# Fitting a nanobody to a Herbiconiux carboxylesterase

Our target, a pimeloyl-ACP methyl ester carboxylesterase from Herbiconiux: MPVVMSQGVRIAYERFGDPAHPPVLLVHGFASSRDGNWLRAGWARPLIEGGFSGVAVDLRGHGESDRPRAIGAYGPARFHADLVGVLDELGLDSAHLLGYSLGARLSWELALRHPARVRSLVLGGMPVSGSFVGFDLAQARAAVEHAAGVDDPTTARYLAMMRADAGNDPQALLRLAEAVRRREFRPRERIPHQDMLIVAGSDDDIAAESEQLAAVIPHAAFLALPGRNHINAITSRVFKQATVEFLRSHA

Our starting binder, a 122-residue nanobody: DVQLVESGGGSVQAGGSLRLSCAASGRPISTYTVAWFRQAPGKEREFVVAINAYDGKTSYADSVKGRFTISVDNAKDTVYLQMNSLKPEDTAVYYCAAALWFSYRSHLYSYWGLGTQVTVSS

The predicted pose of the binder on its target:
């Protein structure tokens, strides 16, 4: 598995398609991986057939990347340095970004911090109203460390996500969630200049307000995925088709 | 590969009505957002109205609300724009556009017709 070293953390990534084709950096969501979010969900073939190459990254704390448990390991600059480090390792001056959930927020933020490295944005399931809203981290920590009960449905769902992949480290993921939540996501205050496609399942409460956000951005397009929730939006054929068509108009 | 052909343009007196059609071929129009844009001589192309194919949701420019109505006939793969209470300011070439997503901005649409002229005389 190819890795890049980023501030002492090994960041795993996987390439697919013809490297001479325009690159797309694929950034997965919380408690997922490059494999679960993108490859097993069937994203490589449509992107390849659309004339793109891909770089799917395991975020720190996930997949085959290192999983630091120090609280300071998940500051915002760390995630951005990881993604830039992958681009630099591959000699890519810029890429299109395809991000889902946490990965959509990180892609939005990367476009603000490193605008020259980002060609366009496809942002699915983005937590417009805030990341980890309603996640009771104290209760979750007690459940992970001491098998304590969980009486809040939102907290129970985040714990279930963290435990759905046996390869996940819930201790590392809790530190990540704490660090990400401490930093407010205020997408209406600073907007990347790149053209963007904002995508949300109609039943996705985490991505609620995505349509309203897109409506105030002149260079944004919006696509609702009927009947899809936060978990199953990533398998939508409509989402994949729209992504490829959007990227082609910006290749 | 969607091809779009507009029809129904023409000349009309102020206060009159016209109905534009946008016929699609290649792929079912029901998977698309279809929008009308218009361009007067020497002006930028501007958004008029759109309909989302999957749920029928419509979006209207303020200048046409209450006067224009968009509809779709999925069996004929055709979108219609009923234009009532026409004003000289509505004089423009009207273009039909389609994409798998909604936007107010013309450059974000994937497929375009060649346009149909609407002329409203005082």
């Amino acid at each position: 598995m190819p890795v890049v070293m980023s501030q002492g953390v090994r960041i795993a990534y996987e390439r697919f398609g013809d490297p001479a084709h325009p690159p797309v950096l694929l950034v997965h969501g919380f408690a997922s991986s490059r494999d679960g979010n993108w490859l097993r969900a069937g994203w490589a073939r449509p992107l390849i057939e659309g004339g793109f190459s891909g770089v799917a990254v395991d975020l720190r704390g996930h997949g085959e990347s290192d999983r630091p448990r120090a609280i300071g390991a998940y500051g915002p600059a760390r995630f951005h340095a990881d993604l830039v480090g992958v681009l630099d390792e591959l000699g890519l001056d810029s890429a299109h970004l395809l991000g889902y959930s946490l990965g959509a927020r990180l892609s939005w933020e990367l476009a603000l911090r490193h605008p020259a490295r980002v060609r366009s944005l496809v942002l699915g399931g983005m937590p417009v109203s805030g990341s980890f809203v309603g996640f009771d981290l104290a209760q979750a920590r007690a459940a992970v460390e001491h098998a304590a009960g969980v009486d809040d449905p939102t907290t129970a769902r985040y714990l279930a996500m963290m435990r759905a992949d046996a390869g996940n480290d819930p201790q590392a993921l809790l530190r990540l969630a704490e660090a990400v939540r401490r930093r407010e996501f205020r997408p209406r205050e600073r907007i990347p200049h790149q053209d963007m496609l904002i995508v949300a399942g109609s039943d996705d409460d985490i991505a609620a307000e995505s349509e309203q956000l897109a409506a105030v951005i002149p260079h944004a397009a919006f696509l609702a995925l009927p009947g899809r929730n936060h978990i199953n939006a990533i398998t939508s054929r409509v989402f994949k088709q729209a992504t490829v068509e959007f990227l082609r108009s910006h290749a | 590969d969607v091809q779009l052909v507009e029809s129904g343009g023409g000349s009309v007196q102020a206060g009159g009505s016209l109905r534009l059609s946008c016929a699609a071929s290649g792929r079912p129009i029901s998977t698309y957002t279809v929008a009308w844009f218009r361009q007067a001589p020497g002006k930028e192309r501007e958004f008029v109205v759109a309909i989302n194919a999957y749920d029928g949701k419509t979006s209207y420019a303020d200048s046409v609300k209450g006067r224009f109505t968009i509809s779709v006939d999925n069996a004929k793969d055709t979108v219609y724009l009923q234009m009532n209470s026409l004003k000289p300011e509505d004089t423009a070439v009207y273009y039909c556009a389609a994409a798998l997503w909604f936007s107010y901005r013309s450059h974000l649409y994937s497929y375009w017709g060649l346009g149909t002229q609407v002329t409203v005389s005082s």

The site includes a target strand running from Ala220 to Leu223, a helix carrying Gln241, Ala242, Glu245 and Phe246, and loops bearing Asp195, Pro218 and His219. The nanobody meets it mainly through its CDR3 loop. We number each chain sequentially, without an antibody numbering scheme.

Every structure and binding outcome here is a prediction, with no measurement behind it. Each design adds mutations to the best binder so far, which we call the baseline.

## F102D+R105L

Here's the takeaway for F102D+R105L: predicted binding deteriorates sharply. In the baseline, CDR3's Phe102 makes a backbone-to-backbone hydrogen bond with the target's Phe222, and Arg105 rests on the target's Pro218. The mutant has no reliable placement, so we cannot see which contact suffers. We keep the starting binder.

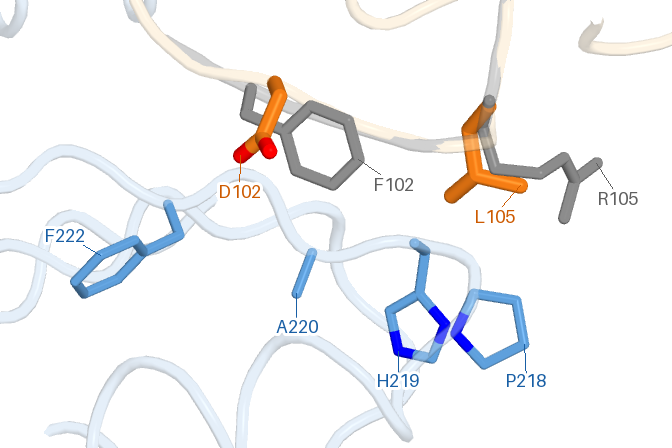
F102D+R105L is overlaid on the baseline pose near Pro218, His219 and Phe222, with old side chains gray, new ones orange and target residues blue. In every panel, a dashed line is a polar contact in that particular model; the description keeps to bonds found in a majority of the models.

## F102D+R105L+S110T

Should F102D+R105L+S110T be adopted, the target is expected to be held far more weakly. The extra mutation adds a methyl group to CDR3's Ser110, which only grazes the target's Glu245. It does not rescue the previous pair: the pose remains uncertain, and the baseline stands.

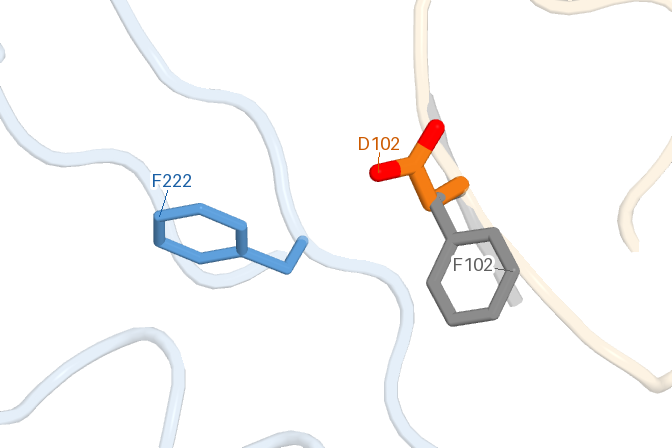
F102D is shown beside the target's Phe222.

## D55S+S103A+R105L

Predicted affinity after D55S+S103A+R105L is improved. Position 55, in CDR2, has no lasting target contact before or after. Ala103 gives up the serine's hydrogen bond to the backbone of the target's Ala220 but still sits against Ala221. Leu105 keeps Pro218 and adds His219, plausibly because a nonpolar side chain suits those rings. We cannot divide the credit, and all three mutations enter the baseline.

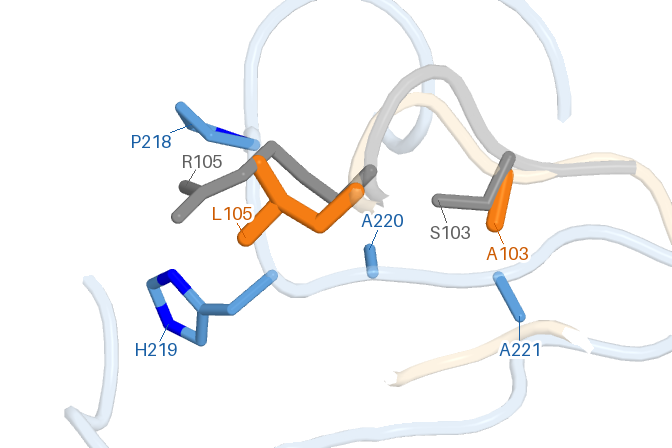
S103A+R105L is shown with the target's Pro218, His219, Ala220 and Ala221.

## L100K+F102Y+Y104R

With L100K+F102Y+Y104R, computed binding comes out far weaker than for the baseline. In CDR3, Leu100 normally lies along the target's Gln241, Ala242 and Glu245, Phe102 pairs with Phe222, and Tyr104 touches Ala215. Lysine could be a poor substitute for leucine's nonpolar packing, even near a glutamate. Without a dependable pose, that remains a guess, and we keep none of these.

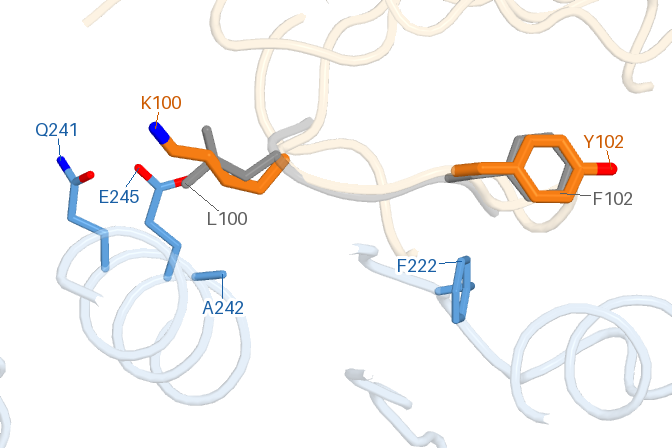
L100K+F102Y is overlaid on the baseline pose beside Phe222, Gln241, Ala242 and Glu245.

## K57R+W101A

K57R+W101A leaves the nanobody a weaker binder in the prediction. In CDR2, Arg57 preserves the lysine's salt bridge to the target's Glu211. The bigger change is in CDR3, where Trp101 spans the target's Leu197, Ala221, Ala242, Glu245 and Phe246, and alanine reaches only Ala221. The binder's Leu108 picks up Phe246, but that apparently cannot make up for the missing rings. The baseline stays.

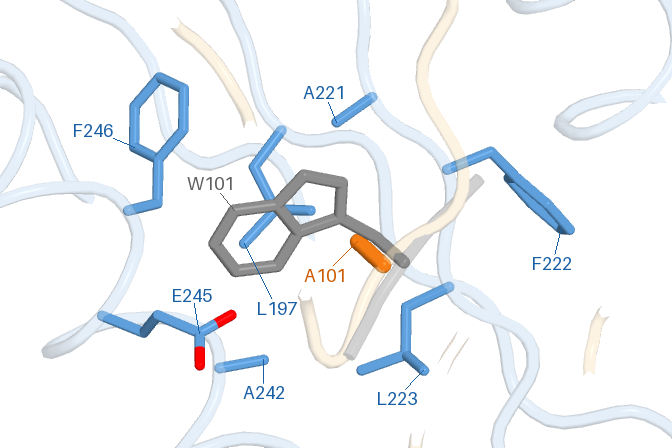
W101A is shown among the target's Leu197, Ala221, Ala242, Glu245 and Phe246.

## L105I+L108M+Y111F

The L105I+L108M+Y111F variant's modelled grip is far looser than before. Ile105 retains the target's Pro218 and His219. Met108 keeps the leucine's contacts with Asp195 and His219 and extends to Ala220, Ala221 and Phe246. Phe111 still touches Glu245 but lacks the hydroxyl that hydrogen-bonds to it. These CDR3 contacts hardly explain so large a drop, though we do learn that touching more need not help. We discard the design.

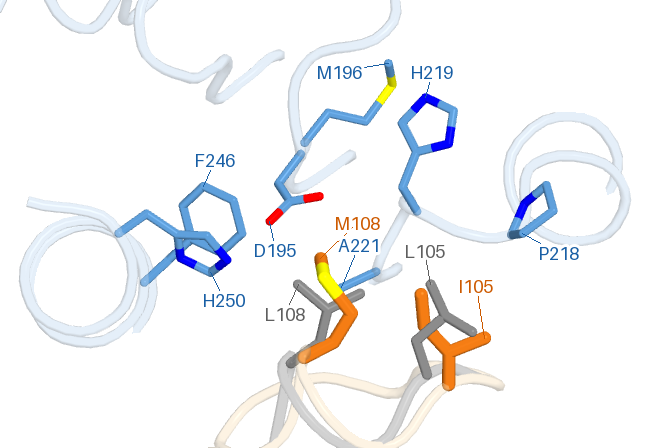
L105I+L108M is shown near the target's Asp195, Pro218, His219 and Phe246.

## L100N+L105G

The takeaway for L100N+L105G is that predicted binding falls steeply. Two leucines go at once, one from the target helix around Ala242 and one from Pro218 and His219. Asparagine is polar and glycine has no side chain, so lost nonpolar packing is a reasonable suspect. No trustworthy pose emerges to check this, and both leucines stay.

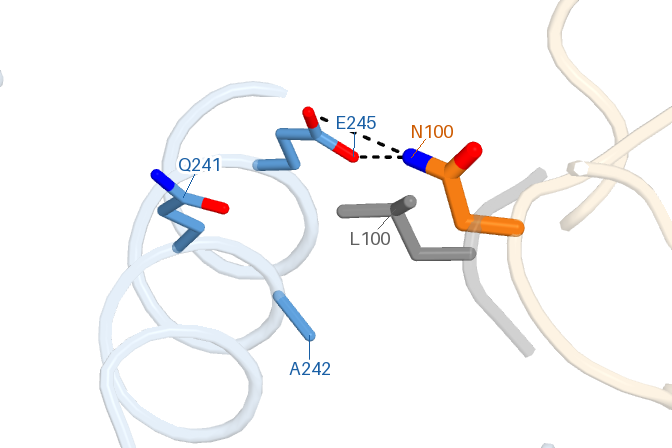
L100N is shown beside the target's Gln241, Ala242 and Glu245.

## Y104F+H107N

Should we adopt Y104F+H107N, the modelled hold on the target becomes much weaker. In the baseline's CDR3, Tyr104 leans on the target's Ala215, while His107 both touches and hydrogen-bonds to Asp195. Removing a hydroxyl and shortening a hydrogen-bond donor look like modest changes, yet the binder's position becomes unclear. We cannot say which is responsible, and keep neither.

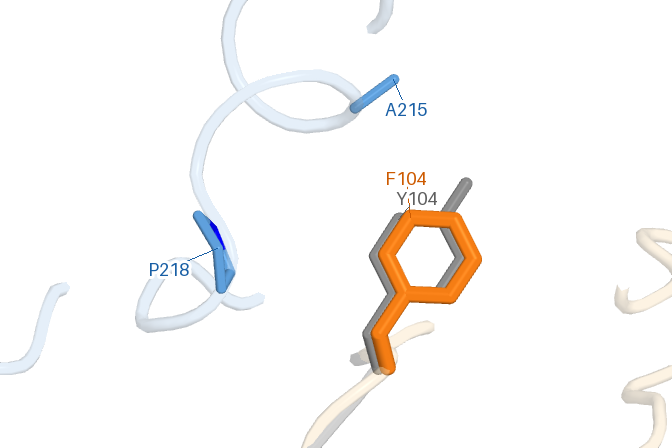
Y104F is overlaid on the baseline pose near the target's Ala215 and Pro218.

## Y54N+K57R+A103D

Computed affinity after Y54N+K57R+A103D is greatly reduced. The mutations take CDR2's tyrosine ring away from the target's Pro226, swap the partner of Glu211, and put a charge where Ala103 meets Ala221. Arg57 can form the salt bridge, as we have seen, so suspicion leans toward the other two. No convincing pose is available to settle it, and the baseline is unchanged.

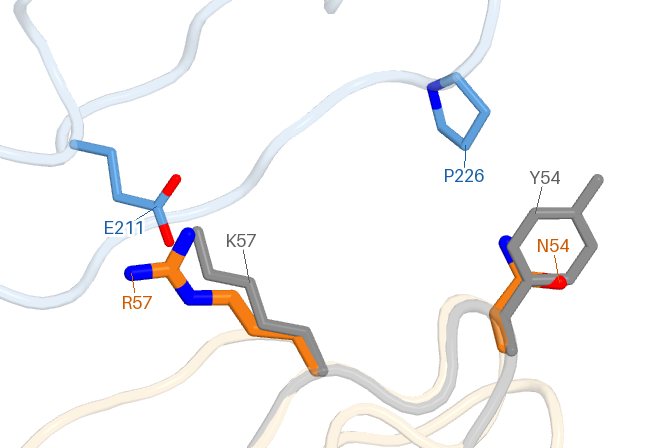
Y54N+K57R is overlaid on the baseline pose beside the target's Glu211 and Pro226.

## S55T+W101F+H107R

With S55T+W101F+H107R, predicted binding comes out about equal to the baseline. Thr55 makes no persistent contact. Phe101 covers the tryptophan's patch except Ala242, suggesting that a smaller aromatic ring can serve. Arg107 turns the hydrogen bond with the target's Asp195 into a salt bridge.

Nearby, the target's Glu245 gains a hydrogen bond from the binder's Leu100 backbone and contact with Ser110, but loses its bond to Tyr111. The binder's Leu108 also lets go of His219. The exchanges seem to cancel, and we retain the baseline.

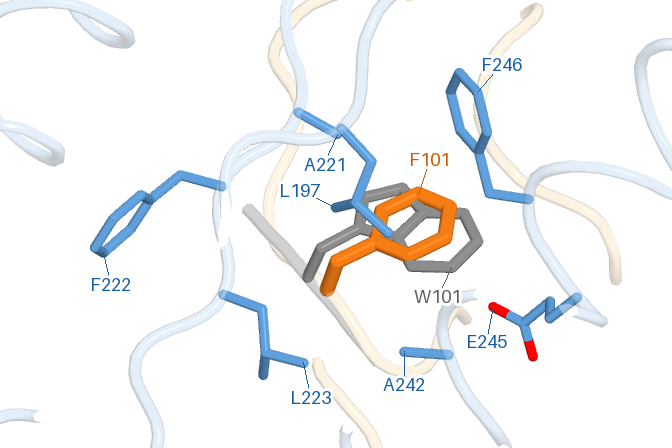
W101F is shown among the target's Leu197, Ala221, Ala242, Glu245 and Phe246.

## W101G+Y104T

W101G+Y104T leaves us with a weaker predicted binder. Gly101 merely brushes the target's Ala221, Phe222 and Leu223, while Thr104 trades contact with Ala215 for a faint touch on Pro218. Alongside the alanine and phenylalanine designs, this suggests that position 101 needs a large nonpolar side chain, although it never changes alone. Neither mutation is kept.

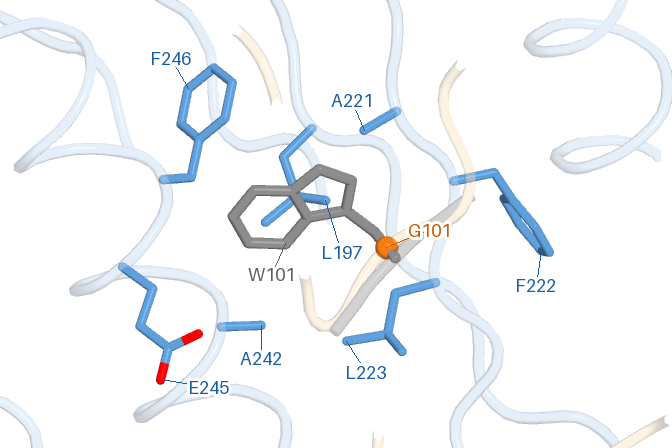
W101G is shown with the target's Leu197, Ala221, Phe222, Leu223 and Phe246.

## L108V+Y111E

The L108V+Y111E variant's predicted grip is much looser than the baseline's. Valine shortens the side chain that reaches the target's Asp195 and His219. Glutamate replaces a hydrogen-bond donor to Glu245 with a like charge, which could repel it. The complex is too uncertain to confirm either explanation, and we drop both mutations.

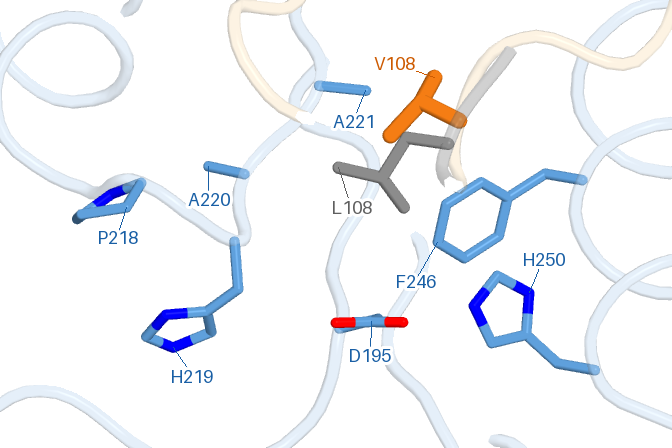
L108V is overlaid on the baseline pose near the target's Asp195, His219 and Phe246.

## F102D+S110T

Here's the takeaway for F102D+S110T: predicted binding improves. Asp102 keeps the backbone hydrogen bond with the target's Phe222, although its charge lies close to the like-charged Glu211. Thr110 skims Glu245, just as serine does. These contacts do not explain the gain.

Notice that our second design contains both mutations and fares far worse. This one differs from it only by D55S+S103A, so the surrounding sequence evidently matters. Both new mutations join the baseline.

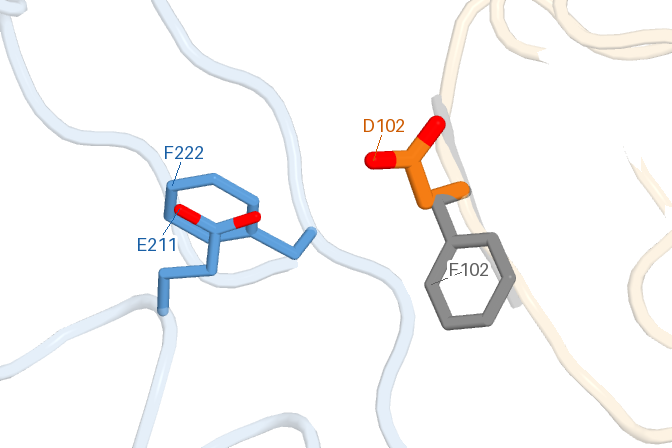
F102D is shown with the target's Glu211 and Phe222.

## Y104R+Y111S

Should Y104R+Y111S be adopted, the target is predicted to be held more tightly. In this baseline, Tyr104 has no regular target contact and Tyr111 only grazes Glu245. Neither replacement holds a contact either. The visible gain is at the binder's Thr110, which now nestles against the target's Glu245 and hydrogen-bonds to it. Perhaps the smaller neighbour lets it settle, but the two mutations are not separated. We carry both forward.

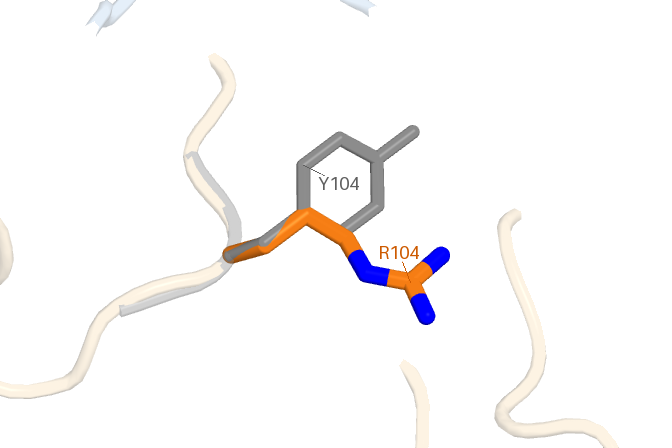
Y104R is shown with no target residue close enough to draw.

## R27K+L108F

Modelled affinity after R27K+L108F is reduced. In CDR1, Arg27 has by now only a glancing contact with the target's Gln241, and lysine loses that. Phe108 keeps Asp195 and His219 and adds Ala220, Ala221 and Phe246. The binder's Lys57 and Ala103 also gain packing against Glu211 and Ala221, respectively. As with Met108, broader contact accompanies a poorer result, which the contacts alone do not explain. The baseline stays.

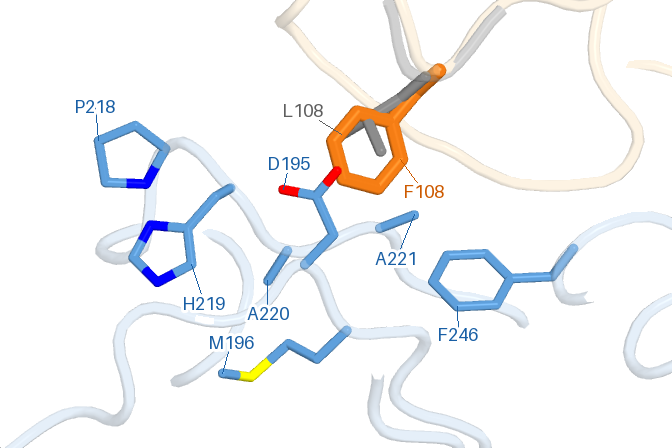
L108F is shown near the target's Asp195, His219, Ala220, Ala221 and Phe246.

## The resulting nanobody

The best design overall carries D55S+F102D+S103A+Y104R+R105L+S110T+Y111S. Its interface is modelled with confidence, and it is predicted to bind far better than the starting nanobody.

Its sequence: DVQLVESGGGSVQAGGSLRLSCAASGRPISTYTVAWFRQAPGKEREFVVAINAYSGKTSYADSVKGRFTISVDNAKDTVYLQMNSLKPEDTAVYYCAAALWDARLSHLYTSWGLGTQVTVSS

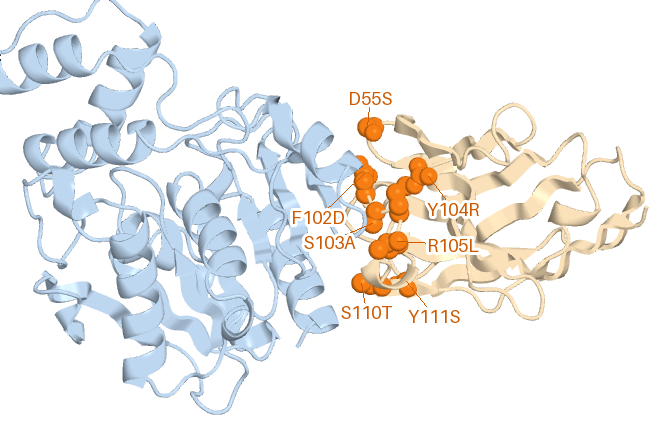
The whole final complex shows the target in pale blue and the binder in pale orange, with side chains that differ from the start as orange spheres.

## What this target wants

The predictions favor a nonpolar centre in CDR3. That means a large aromatic at binder position 101, covering the target's Leu197, Ala221 and Phe246, with leucines at 100 against the helix, at 105 against Pro218 and His219, and at 108 against Asp195 and His219. Position 102 supplies a backbone bond to Phe222 and accepts aspartate in a suitable background.

Around that centre, they favor partners for the target's acidic residues: lysine at 57 for Glu211, histidine or perhaps arginine at 107 for Asp195, and threonine at 110 for Glu245. The binder's Tyr54 stays against Pro226.

They weigh against tiny residues at 101, polar or charged ones at 100, replacing Leu108, and acidic ones at 103 or 111. Because these mutations always come in groups, each warning is an inference, and what the predictions favor at one position can depend on the rest of the binder.